Target, a TIGR01741 family protein from Bacillales: MKTEKMEELYGMIANYLNSIIPVGWKEVYLYAEIDDFSNETFFYFYPNDSSEPIYSLEVSKIYNLDKNQYMEKLFKLNDYVEKLREEFKNNNQPLWSNLTFELTSSGKFNIDYDYTDLDNCDYDDYERHVIWKYKKLNTLPDENNEFDKEIIEKYKKKR

Starting minibinder: MREFRIVIEKLGEDDDYTYYAVFAYEPDDTDDDNYPLFLRFFKVPPGDFALLLALVKHRWRLN

Folding the sequences together gives this model.
Amino acid sequence: MKTEKMEELYGMIANYLNSIIPVGWKEVYLYAEIDDFSNETFFYFYPNDSSEPIYSLEVSKIYNLDKNQYMEKLFKLNDYVEKLREEFKNNNQPLWSNLTFELTSSGKFNIDYDYTDLDNCDYDDYERHVIWKYKKLNTLPDENNEFDKEIIEKYKKKR
Amino acid sequence: MREFRIVIEKLGEDDDYTYYAVFAYEPDDTDDDNYPLFLRFFKVPPGDFALLLALVKHRWRLN
Repeated sequence: MKTEKMEELYGMIANYLNSIIPVGWKEVYLYAEIDDFSNETFFYFYPNDSSEPIYSLEVSKIYNLDKNQYMEKLFKLNDYVEKLREEFKNNNQPLWSNLTFELTSSGKFNIDYDYTDLDNCDYDDYERHVIWKYKKLNTLPDENNEFDKEIIEKYKKKR
Repeated sequence: MREFRIVIEKLGEDDDYTYYAVFAYEPDDTDDDNYPLFLRFFKVPPGDFALLLALVKHRWRLN
């Protein structure tokens, strides 16, 4: 499904991500999990001169931004993504439980919707984050993080 | 399975909902000004803090 409102929201999300990232960047990877009562939206971005991604929740500390103002920006980002889910609802479409939005600094983007029932999933919220990061960012957990490494091994065995 | 320290912040309220930010930290990270591991926004009917706690416990499977 594609609507004018969805295209508008994609542009708004992309522009908003560009406005909240305080340095030049080359790629952004956003993940959202949404249901009727809650919304968790986060992203990782690659600064222009770095191969290491930065987690959205670290940004205010790393770049010494006002925490409350930054929190308001994250809340607004969640709101855009929630409006995207509302557009599916308003068009009588099945509701996805999570999405991935990928954006390059050239303006190329990709969005994938996933309909997995997260309430009956083999993975909890922490495990899903670890797996998503591995899959999308091609990054392995820190060598000393045995907990995260076991999550990845569990995932590899089940796929 | 993973333990977290949970901090709940009320963001505001309208006629339909009370809105919360719920932060999860490493158990030994006692500085609420540090960046959290996770942040999830919740909305529940006004005054229904019990529902909020149930939703938080269910989503993160925490104590």

All structures and binding outcomes here were computed rather than measured.

## Variant 1: F23Y+K43W

In the starting binder, Phe23 on strand 2 grazed target Met71. Binder Lys43 on strand 3 packed against target Phe37, paired with its backbone and formed a salt bridge with target Glu82.

With the starting design as the baseline, F23Y+K43W left predicted affinity about level. The tyrosine stayed marginal, while the tryptophan kept the backbone pairing and spread over target Asp36 through Asn39. The added packing may have offset lost salt bridges, both here and at binder Arg59.

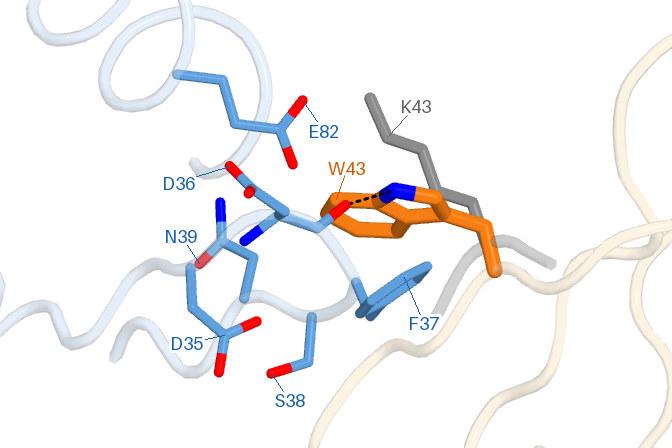
K43W beside target Asp36, Phe37, Ser38, Asn39 and Glu82, with the old side chain gray, the new one orange and target residues blue. Here and below, any dashes link polar atoms that lie close in one sampled model; the description keeps to bonds found in a majority of the models.

## Variant 2: Y35P

Tyr35, in a binder loop, lay against target Leu57, Glu58 and Lys61 and hydrogen-bonded to the glutamate.

The predicted effect of Y35P was stronger binding, and this variant became the baseline. Proline kept only the packing on target Glu58 and Lys61. The contacts did not explain the gain, though proline's restricted backbone may have favored the loop's bound shape.

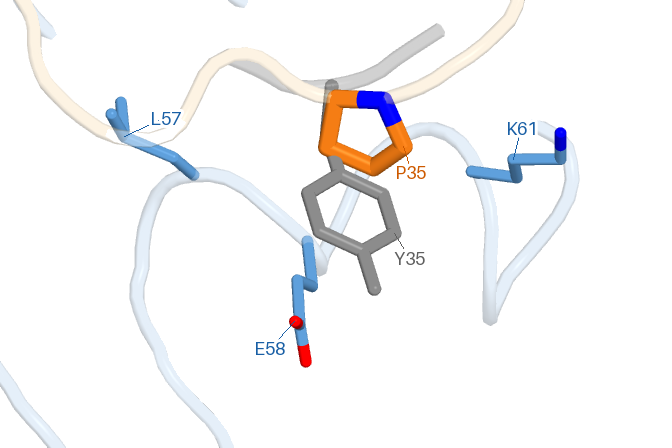
Y35P beside target Leu57, Glu58 and Lys61.

## Variant 3: N34Q

The neighboring binder loop residue, Asn34, hydrogen-bonded to target Lys61.

The prediction flagged N34Q as probably making no difference to affinity. The longer glutamine lost the bond and only brushed target Lys61 and Lys67, suggesting that this bond contributed little.

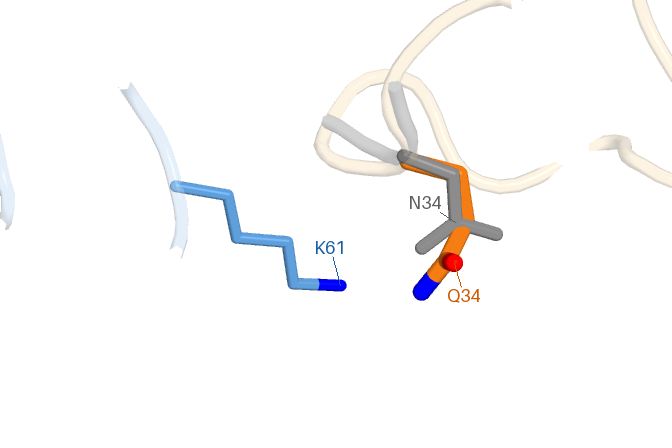
N34Q beside target Lys61.

## Variant 4: E26D+F38H+F41S

Binder loop residue Glu26 had no stable target contact. On binder strand 3, Phe38 packed against target Tyr126 and His129. Binder Phe41 paired with the backbone of target Asn39 and rested on target Met71, Phe75 and Asn78.

In the model, E26D+F38H+F41S performed on par with the baseline. The aspartate remained unengaged, and the histidine kept its predecessor's packing while adding a hydrogen bond to target Glu40. The serine retained the backbone pairing and hydrogen-bonded to target Asn78. Binder Ala21 and Leu39 now met target Phe75, perhaps compensating for the missing ring.

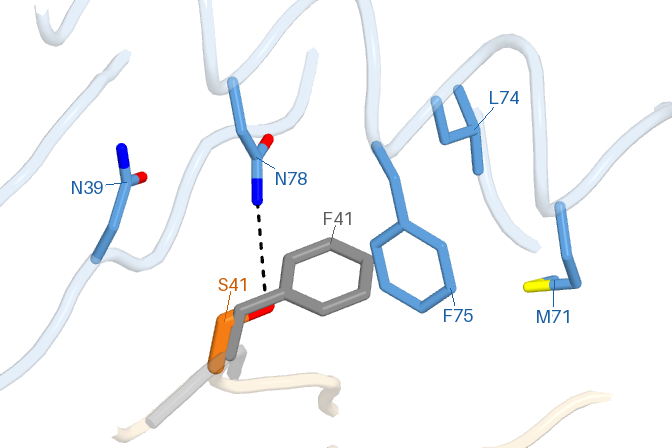
F41S beside target Asn39, Met71, Phe75 and Asn78.

## Variant 5: F4Y+L55R+R59T

Binder loop residue Phe4 rested on target Tyr126, and Leu55 in the binder's helix on target Phe37. Arg59, in the same helix, formed a salt bridge with target Asp35 and packed against target Asp125, but lay near the like-charged target Arg128.

Judged against the baseline, the computed effect of F4Y+L55R+R59T on binding was an improvement, and all three were carried forward. Binder Arg55 kept the packing on target Phe37, while the tyrosine and threonine made only glancing contacts. Binder Trp60 gained a hydrogen bond to target Asp125, and binder Arg61 one to the backbone of target Tyr123. Relief of charge repulsion may have helped, but no substitution was tested alone.

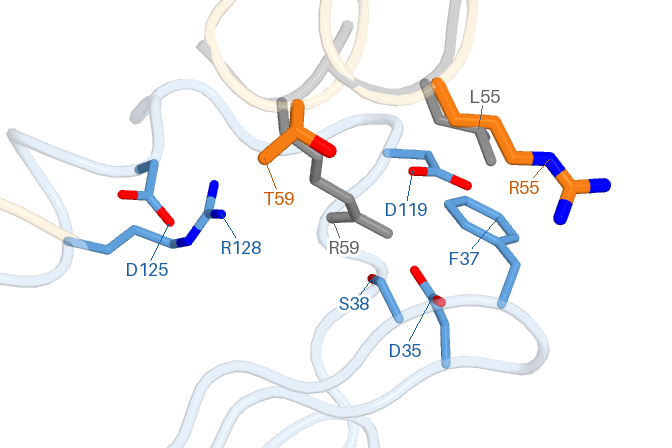
R59T and L55R beside target Asp35, Phe37, Asp125 and Arg128.

## Variant 6: N34D+R55L

Binder Asn34 hydrogen-bonded to target Lys61, and binder Arg55 lay against target Phe37.

The computed verdict on N34D+R55L was that it was inconsequential. The aspartate formed a salt bridge with target Lys61, and the leucine preserved the packing on target Phe37. Binder Pro35 lost its contact with that lysine, possibly cancelling any benefit from the charge pair.

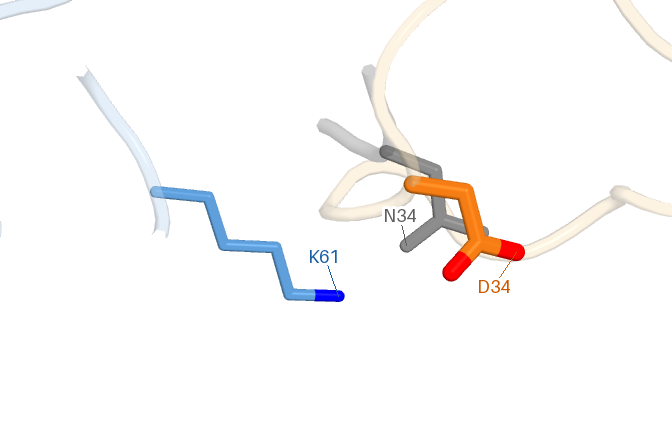
N34D beside target Lys61.

## Variant 7: R40H

Arg40 on binder strand 3 formed salt bridges with target Glu33, Glu40 and Asp125 and a hydrogen bond with target Ser38, despite having target Arg128 nearby.

Relative to the baseline, R40H sharply lowered predicted affinity. Histidine kept only the packing on target Glu40. Binder Trp60 also lost its hold on target Asp125, and binder Asn34 its bond to target Lys61. A shorter, mostly neutral side chain presumably could neither span this acidic cluster nor balance its charge.

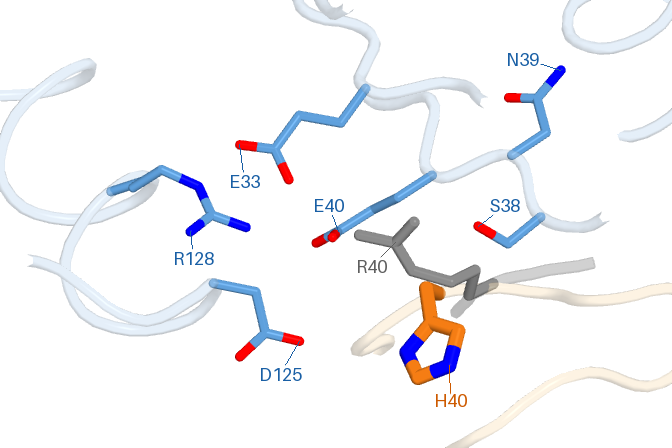
R40H beside target Glu33, Ser38, Glu40 and Asp125.

## Variant 8: F42W+R55W+W60M

Phe42 on binder strand 3 rested on target Ser38. In the binder's helix, Arg55 touched target Phe37, while Trp60 packed against target Asp125 and hydrogen-bonded to it.

The expected effect of F42W+R55W+W60M was weaker binding. Binder Trp42 extended onto target Phe37, binder Trp55 switched to target Asp125, and the methionine found no lasting partner. Binder His58 and Arg61 lost hydrogen bonds to target Asp119 and Cys121, respectively, so the substitutions together may have unsettled the helix and the loop after it.

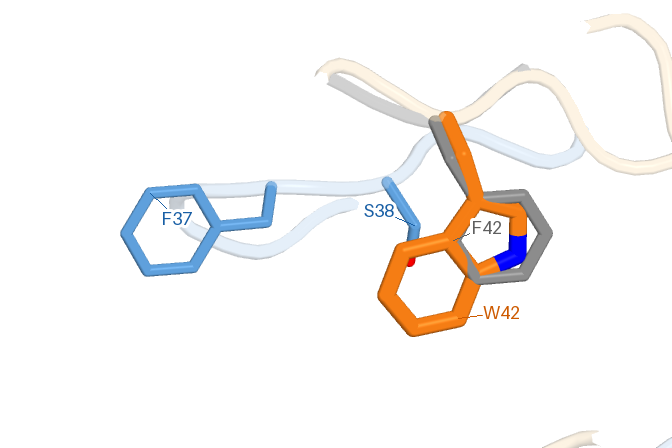
F42W beside target Phe37 and Ser38.

## Variant 9: P36V+R55L

Binder Pro36, just before strand 3, lightly touched target Tyr55 and Leu57. Binder Arg55 packed against target Phe37.

P36V+R55L was predicted to perform worse than the baseline. The valine settled on target Leu57 and the leucine on target Phe37, so the contacts offered no explanation. Losing proline's backbone constraint was a plausible cause, although P36V was not isolated.

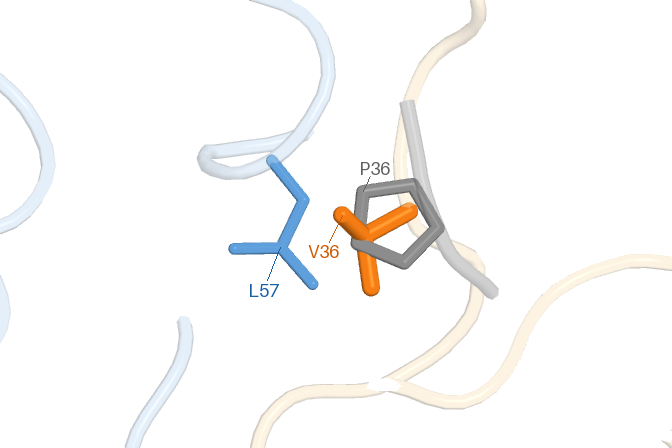
P36V beside target Leu57.

## Variant 10: Y4R+F41H+R61E

Binder Tyr4 grazed target Tyr126, while binder Phe41 paired with target Asn39 and lay on target Phe75 and Asn78. Arg61, in the binder's terminal loop, packed against target Asp124 and hydrogen-bonded to the backbone of target Cys121 and Tyr123.

The prediction flagged Y4R+F41H+R61E for a large affinity loss. The binder could not be placed reliably, leaving no new contacts to interpret. A glutamate near target Asp124 might have been repelled, but any of the substitutions could have contributed.

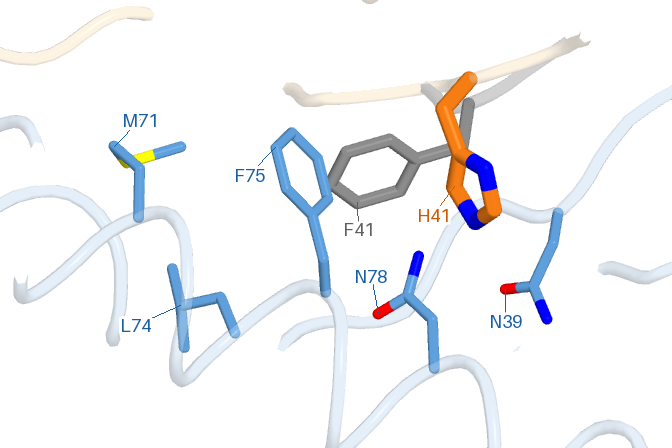
F41H beside target Asn39, Phe75 and Asn78.

## Variant 11: Y4F+F41T+R55L

Binder Tyr4 skimmed target Tyr126, the ring of binder Phe41 met target Phe75 and Asn78, and binder Arg55 rested on target Phe37.

Against the baseline, the modelled effect of Y4F+F41T+R55L on binding was neutral. The new phenylalanine packed against target Tyr126 and the leucine against target Phe37. The threonine still reached target Phe75 and paired with target Asn39, adding another hydrogen bond to that backbone. Binder position 41 apparently did not need a ring.

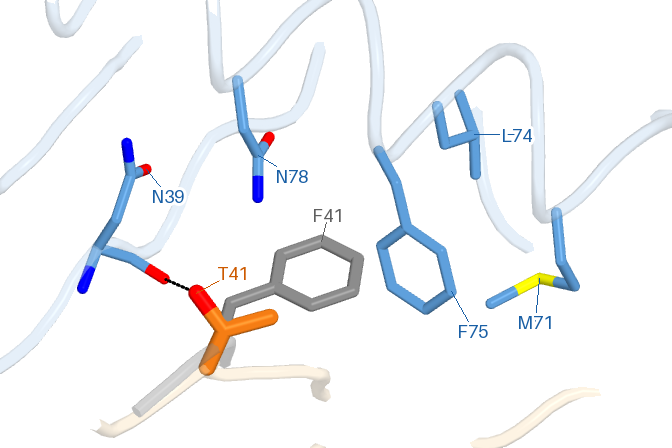
F41T beside target Asn39, Phe75 and Asn78.

## Variant 12: R61K

Binder Arg61 hydrogen-bonded to the target backbone at Cys121 and Tyr123 and packed against target Asp124, close to target Arg128.

R61K was evaluated as inconsequential for predicted binding. Lysine kept only the packing. The hydrogen bonds may have been worth little, or their loss may have been balanced by less repulsion from target Arg128.

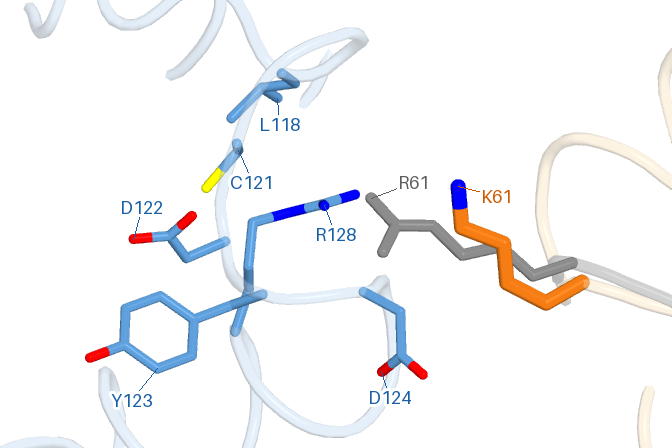
R61K beside target Cys121, Tyr123, Asp124 and Arg128.

## Variant 13: R2G+L11V+K43G

Binder loop residue Arg2 lay on target Tyr126 and Phe147, and Leu11 on binder strand 1 touched target Phe75. Binder Lys43 held target Phe37 through packing and backbone pairing.

Compared with the baseline, R2G+L11V+K43G lowered predicted affinity. The valine still reached target Phe75, but binder Gly2 made no stable contact and binder Gly43 kept only its backbone bond. Lost packing on the target's aromatic rings and a more flexible strand could both have played a part.

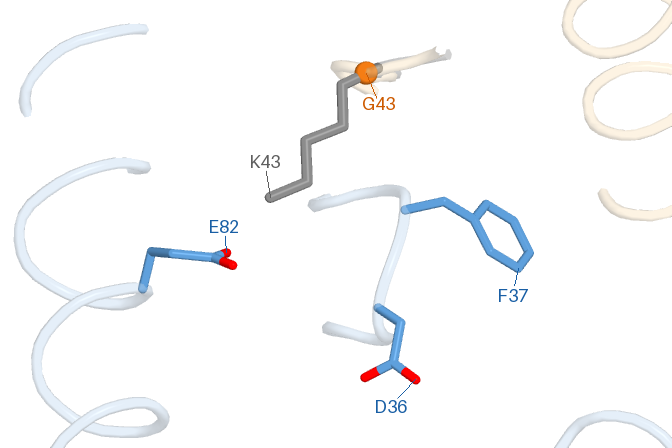
K43G beside target Asp36, Phe37 and Glu82.

## Variant 14: L11S+F23I+F38H

Binder Leu11 packed against target Phe75, binder Phe23 against target Met71, and binder Phe38 against target Tyr126 and His129.

Binding was expected to be neither stronger nor weaker with L11S+F23I+F38H. The serine and isoleucine made only faint contact, while the histidine again kept the packing and hydrogen-bonded to target Glu40. Binder Arg40 lost its salt bridge to target Asp125, among other changes, but new contacts from binder Tyr4, Pro36 and Leu39 may have compensated.

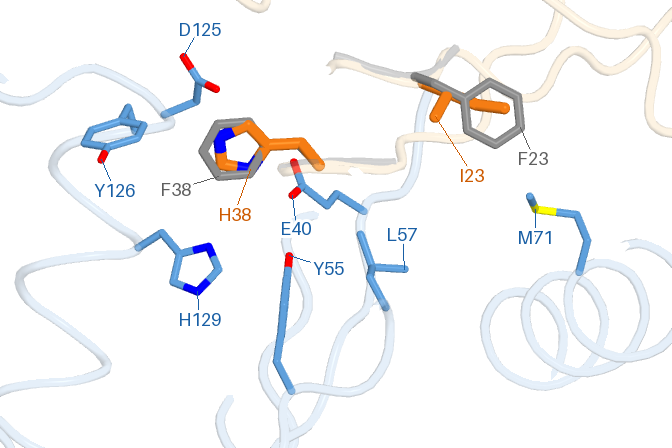
F38H and F23I beside target Glu40, Met71, Tyr126 and His129.

## Variant 15: R2W+N34W

Binder Arg2 rested on target Tyr126 and Phe147, and binder Asn34 hydrogen-bonded to target Lys61.

The model flagged R2W+N34W for a possible affinity loss. Binder Trp2 retained only target Phe147. Binder Trp34 engaged target Leu57, Ser60 and Lys67, but the backbone of binder Asp32 lost its hydrogen bond to that lysine. The bulky ring may have displaced the loop, though its effect could not be separated from that of R2W.

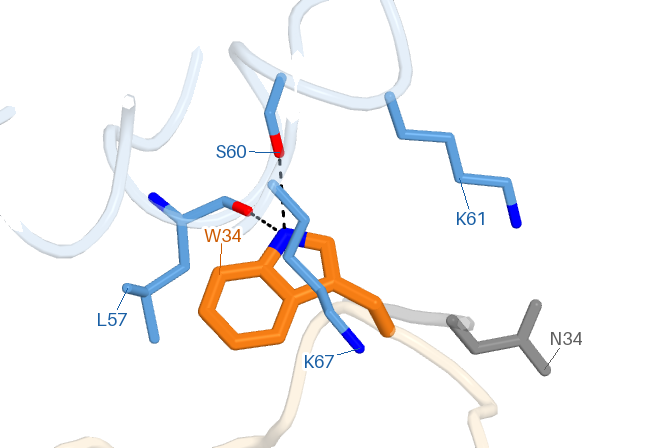
N34W beside target Leu57, Ser60, Lys61 and Lys67.

## Variant 16: G12Y+R55L

Gly12 on binder strand 1 had no persistent target contact, and binder Arg55 lay against target Phe37.

G12Y+R55L performed on par with the baseline in the prediction. The tyrosine reached target Phe75, and the leucine maintained the contact with target Phe37. Extra packing on a ring that the binder already touched seemed to add little.

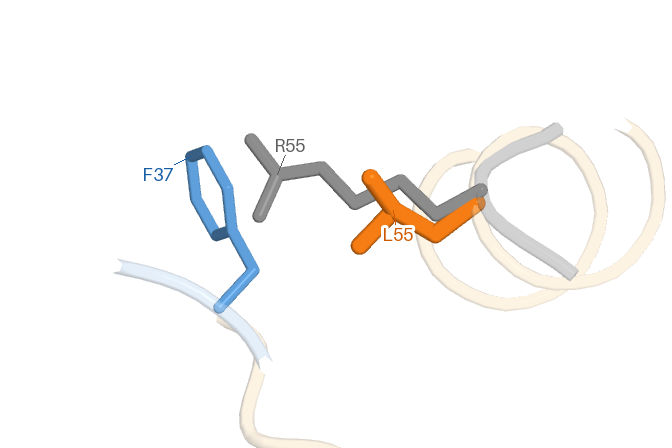
R55L beside target Phe37.

## Variant 17: N34W+F42Y

Binder Asn34 hydrogen-bonded to target Lys61, and binder Phe42 sat on target Ser38.

Judged against the baseline, N34W+F42Y brought a reduction in predicted binding. The tyrosine added packing on target Phe37, and the tryptophan again engaged target Leu57, Ser60 and Lys67. Binder Asp32 and Trp60 lost their hydrogen bonds to the target. The resemblance to variant 15 suggested that tryptophan fitted this loop poorly, although neither variant isolated it.

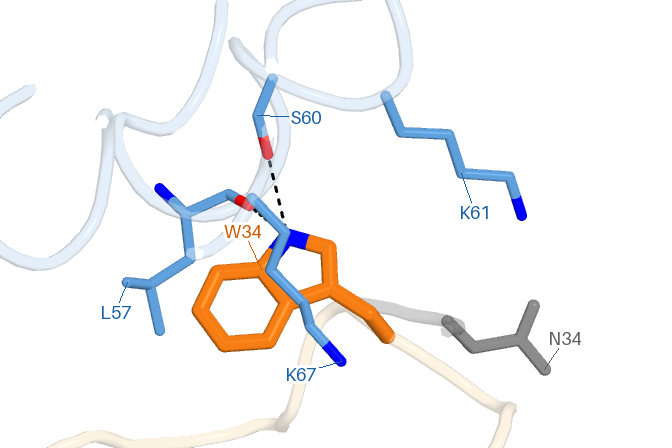
N34W beside target Leu57, Ser60, Lys61 and Lys67.

## Variant 18: L11V+R40K+F41Y

Binder Leu11 and Phe41 both packed against target Phe75, while binder Arg40 bridged target Glu33, Glu40 and Asp125.

The computed verdict on L11V+R40K+F41Y was strongly detrimental. The binder shifted on the target and the valine lost contact, although the tyrosine kept the backbone pairing and hydrogen-bonded to target Glu82. The lysine retained a salt bridge only to target Asp125. Together with R40H, this suggested that the site needed arginine's broad guanidinium group, though the accompanying substitutions may have shared responsibility.

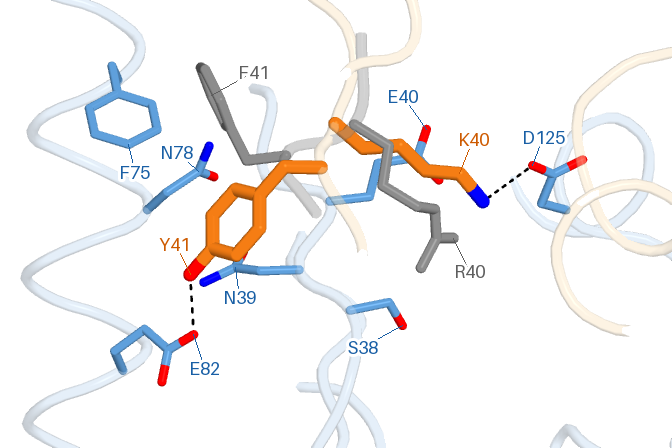
F41Y and R40K beside target Asn39, Glu40, Phe75, Glu82 and Asp125.

## Variant 19: F38S+F41T

On binder strand 3, Phe38 rested on target Tyr126 and His129. Binder Phe41 paired with target Asn39 and packed against target Phe75 and Asn78.

Relative to the baseline, F38S+F41T raised predicted affinity, and both substitutions were kept. Binder Ser38 hydrogen-bonded to target Asp125, while binder Thr41 repeated its contacts from variant 11. Binder Arg2 left target Tyr126, gaining a salt bridge with target Glu127, a bond to the backbone of target Phe147 and packing on target Ile151. The smaller hydroxyl side chains may have let the binder seat better, outweighing the lost ring contacts and a lost hydrogen bond from binder Trp60.

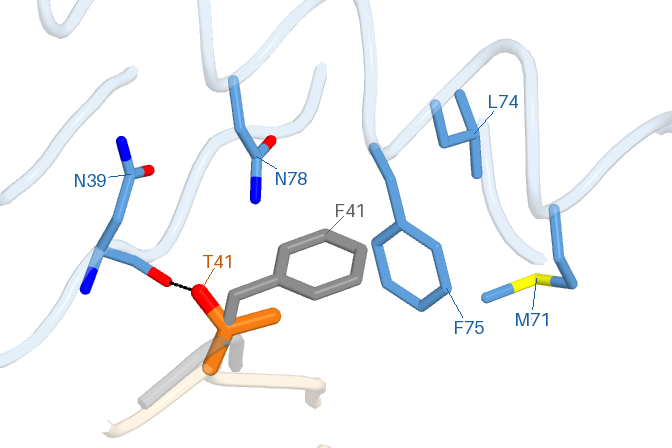
F41T beside target Asn39, Phe75 and Asn78.

## The resulting design

Variant 19 was the best overall. It carried F4Y+Y35P+F38S+F41T+L55R+R59T, ranked far above the start in predicted binding and had a confidently modelled interface.

Final sequence: MREYRIVIEKLGEDDDYTYYAVFAYEPDDTDDDNPPLSLRTFKVPPGDFALLLARVKHTWRLN

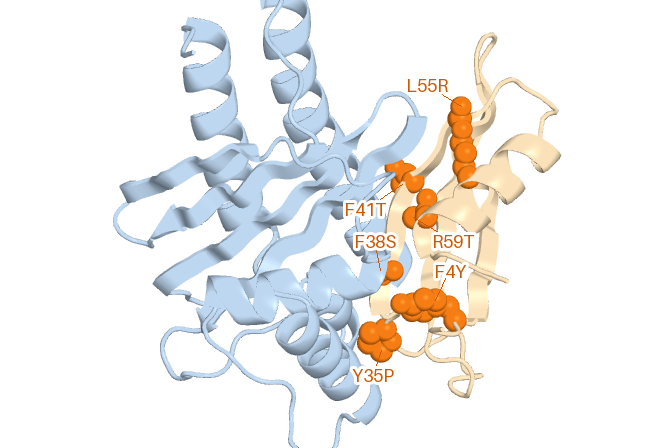
The whole final complex, with the target pale blue, the binder pale orange and side chains that differ from the start as orange spheres.

## What the predictions favored

Binder strand 3 carried the interface, with positions 41 and 43 pairing with the backbones of target Asn39 and Phe37. The clearest preference was for arginine at binder position 40, facing target Glu33, Glu40 and Asp125. Around it, the predictions favored the small hydroxyl side chains of binder Ser38 and Thr41 as a pair.

In the preceding binder loop, they favored proline at 35 and probably at 36, with a modest polar residue at 34. Binder Tyr4, Arg55 and Thr59 helped as a group, although leucine seemed to serve equally at 55. Binder Arg2 and Trp60 appeared worth keeping, on the evidence of combined substitutions, and position 61 accepted arginine or lysine.

Above all, the predictions argued against replacing binder Arg40 and against the combination Y4R+F41H+R61E. Less certainly, they disfavored tryptophan at binder position 34, larger rings at 42 and glycine at 2 or 43. Bulkier aromatic residues often added contacts without improving predicted binding.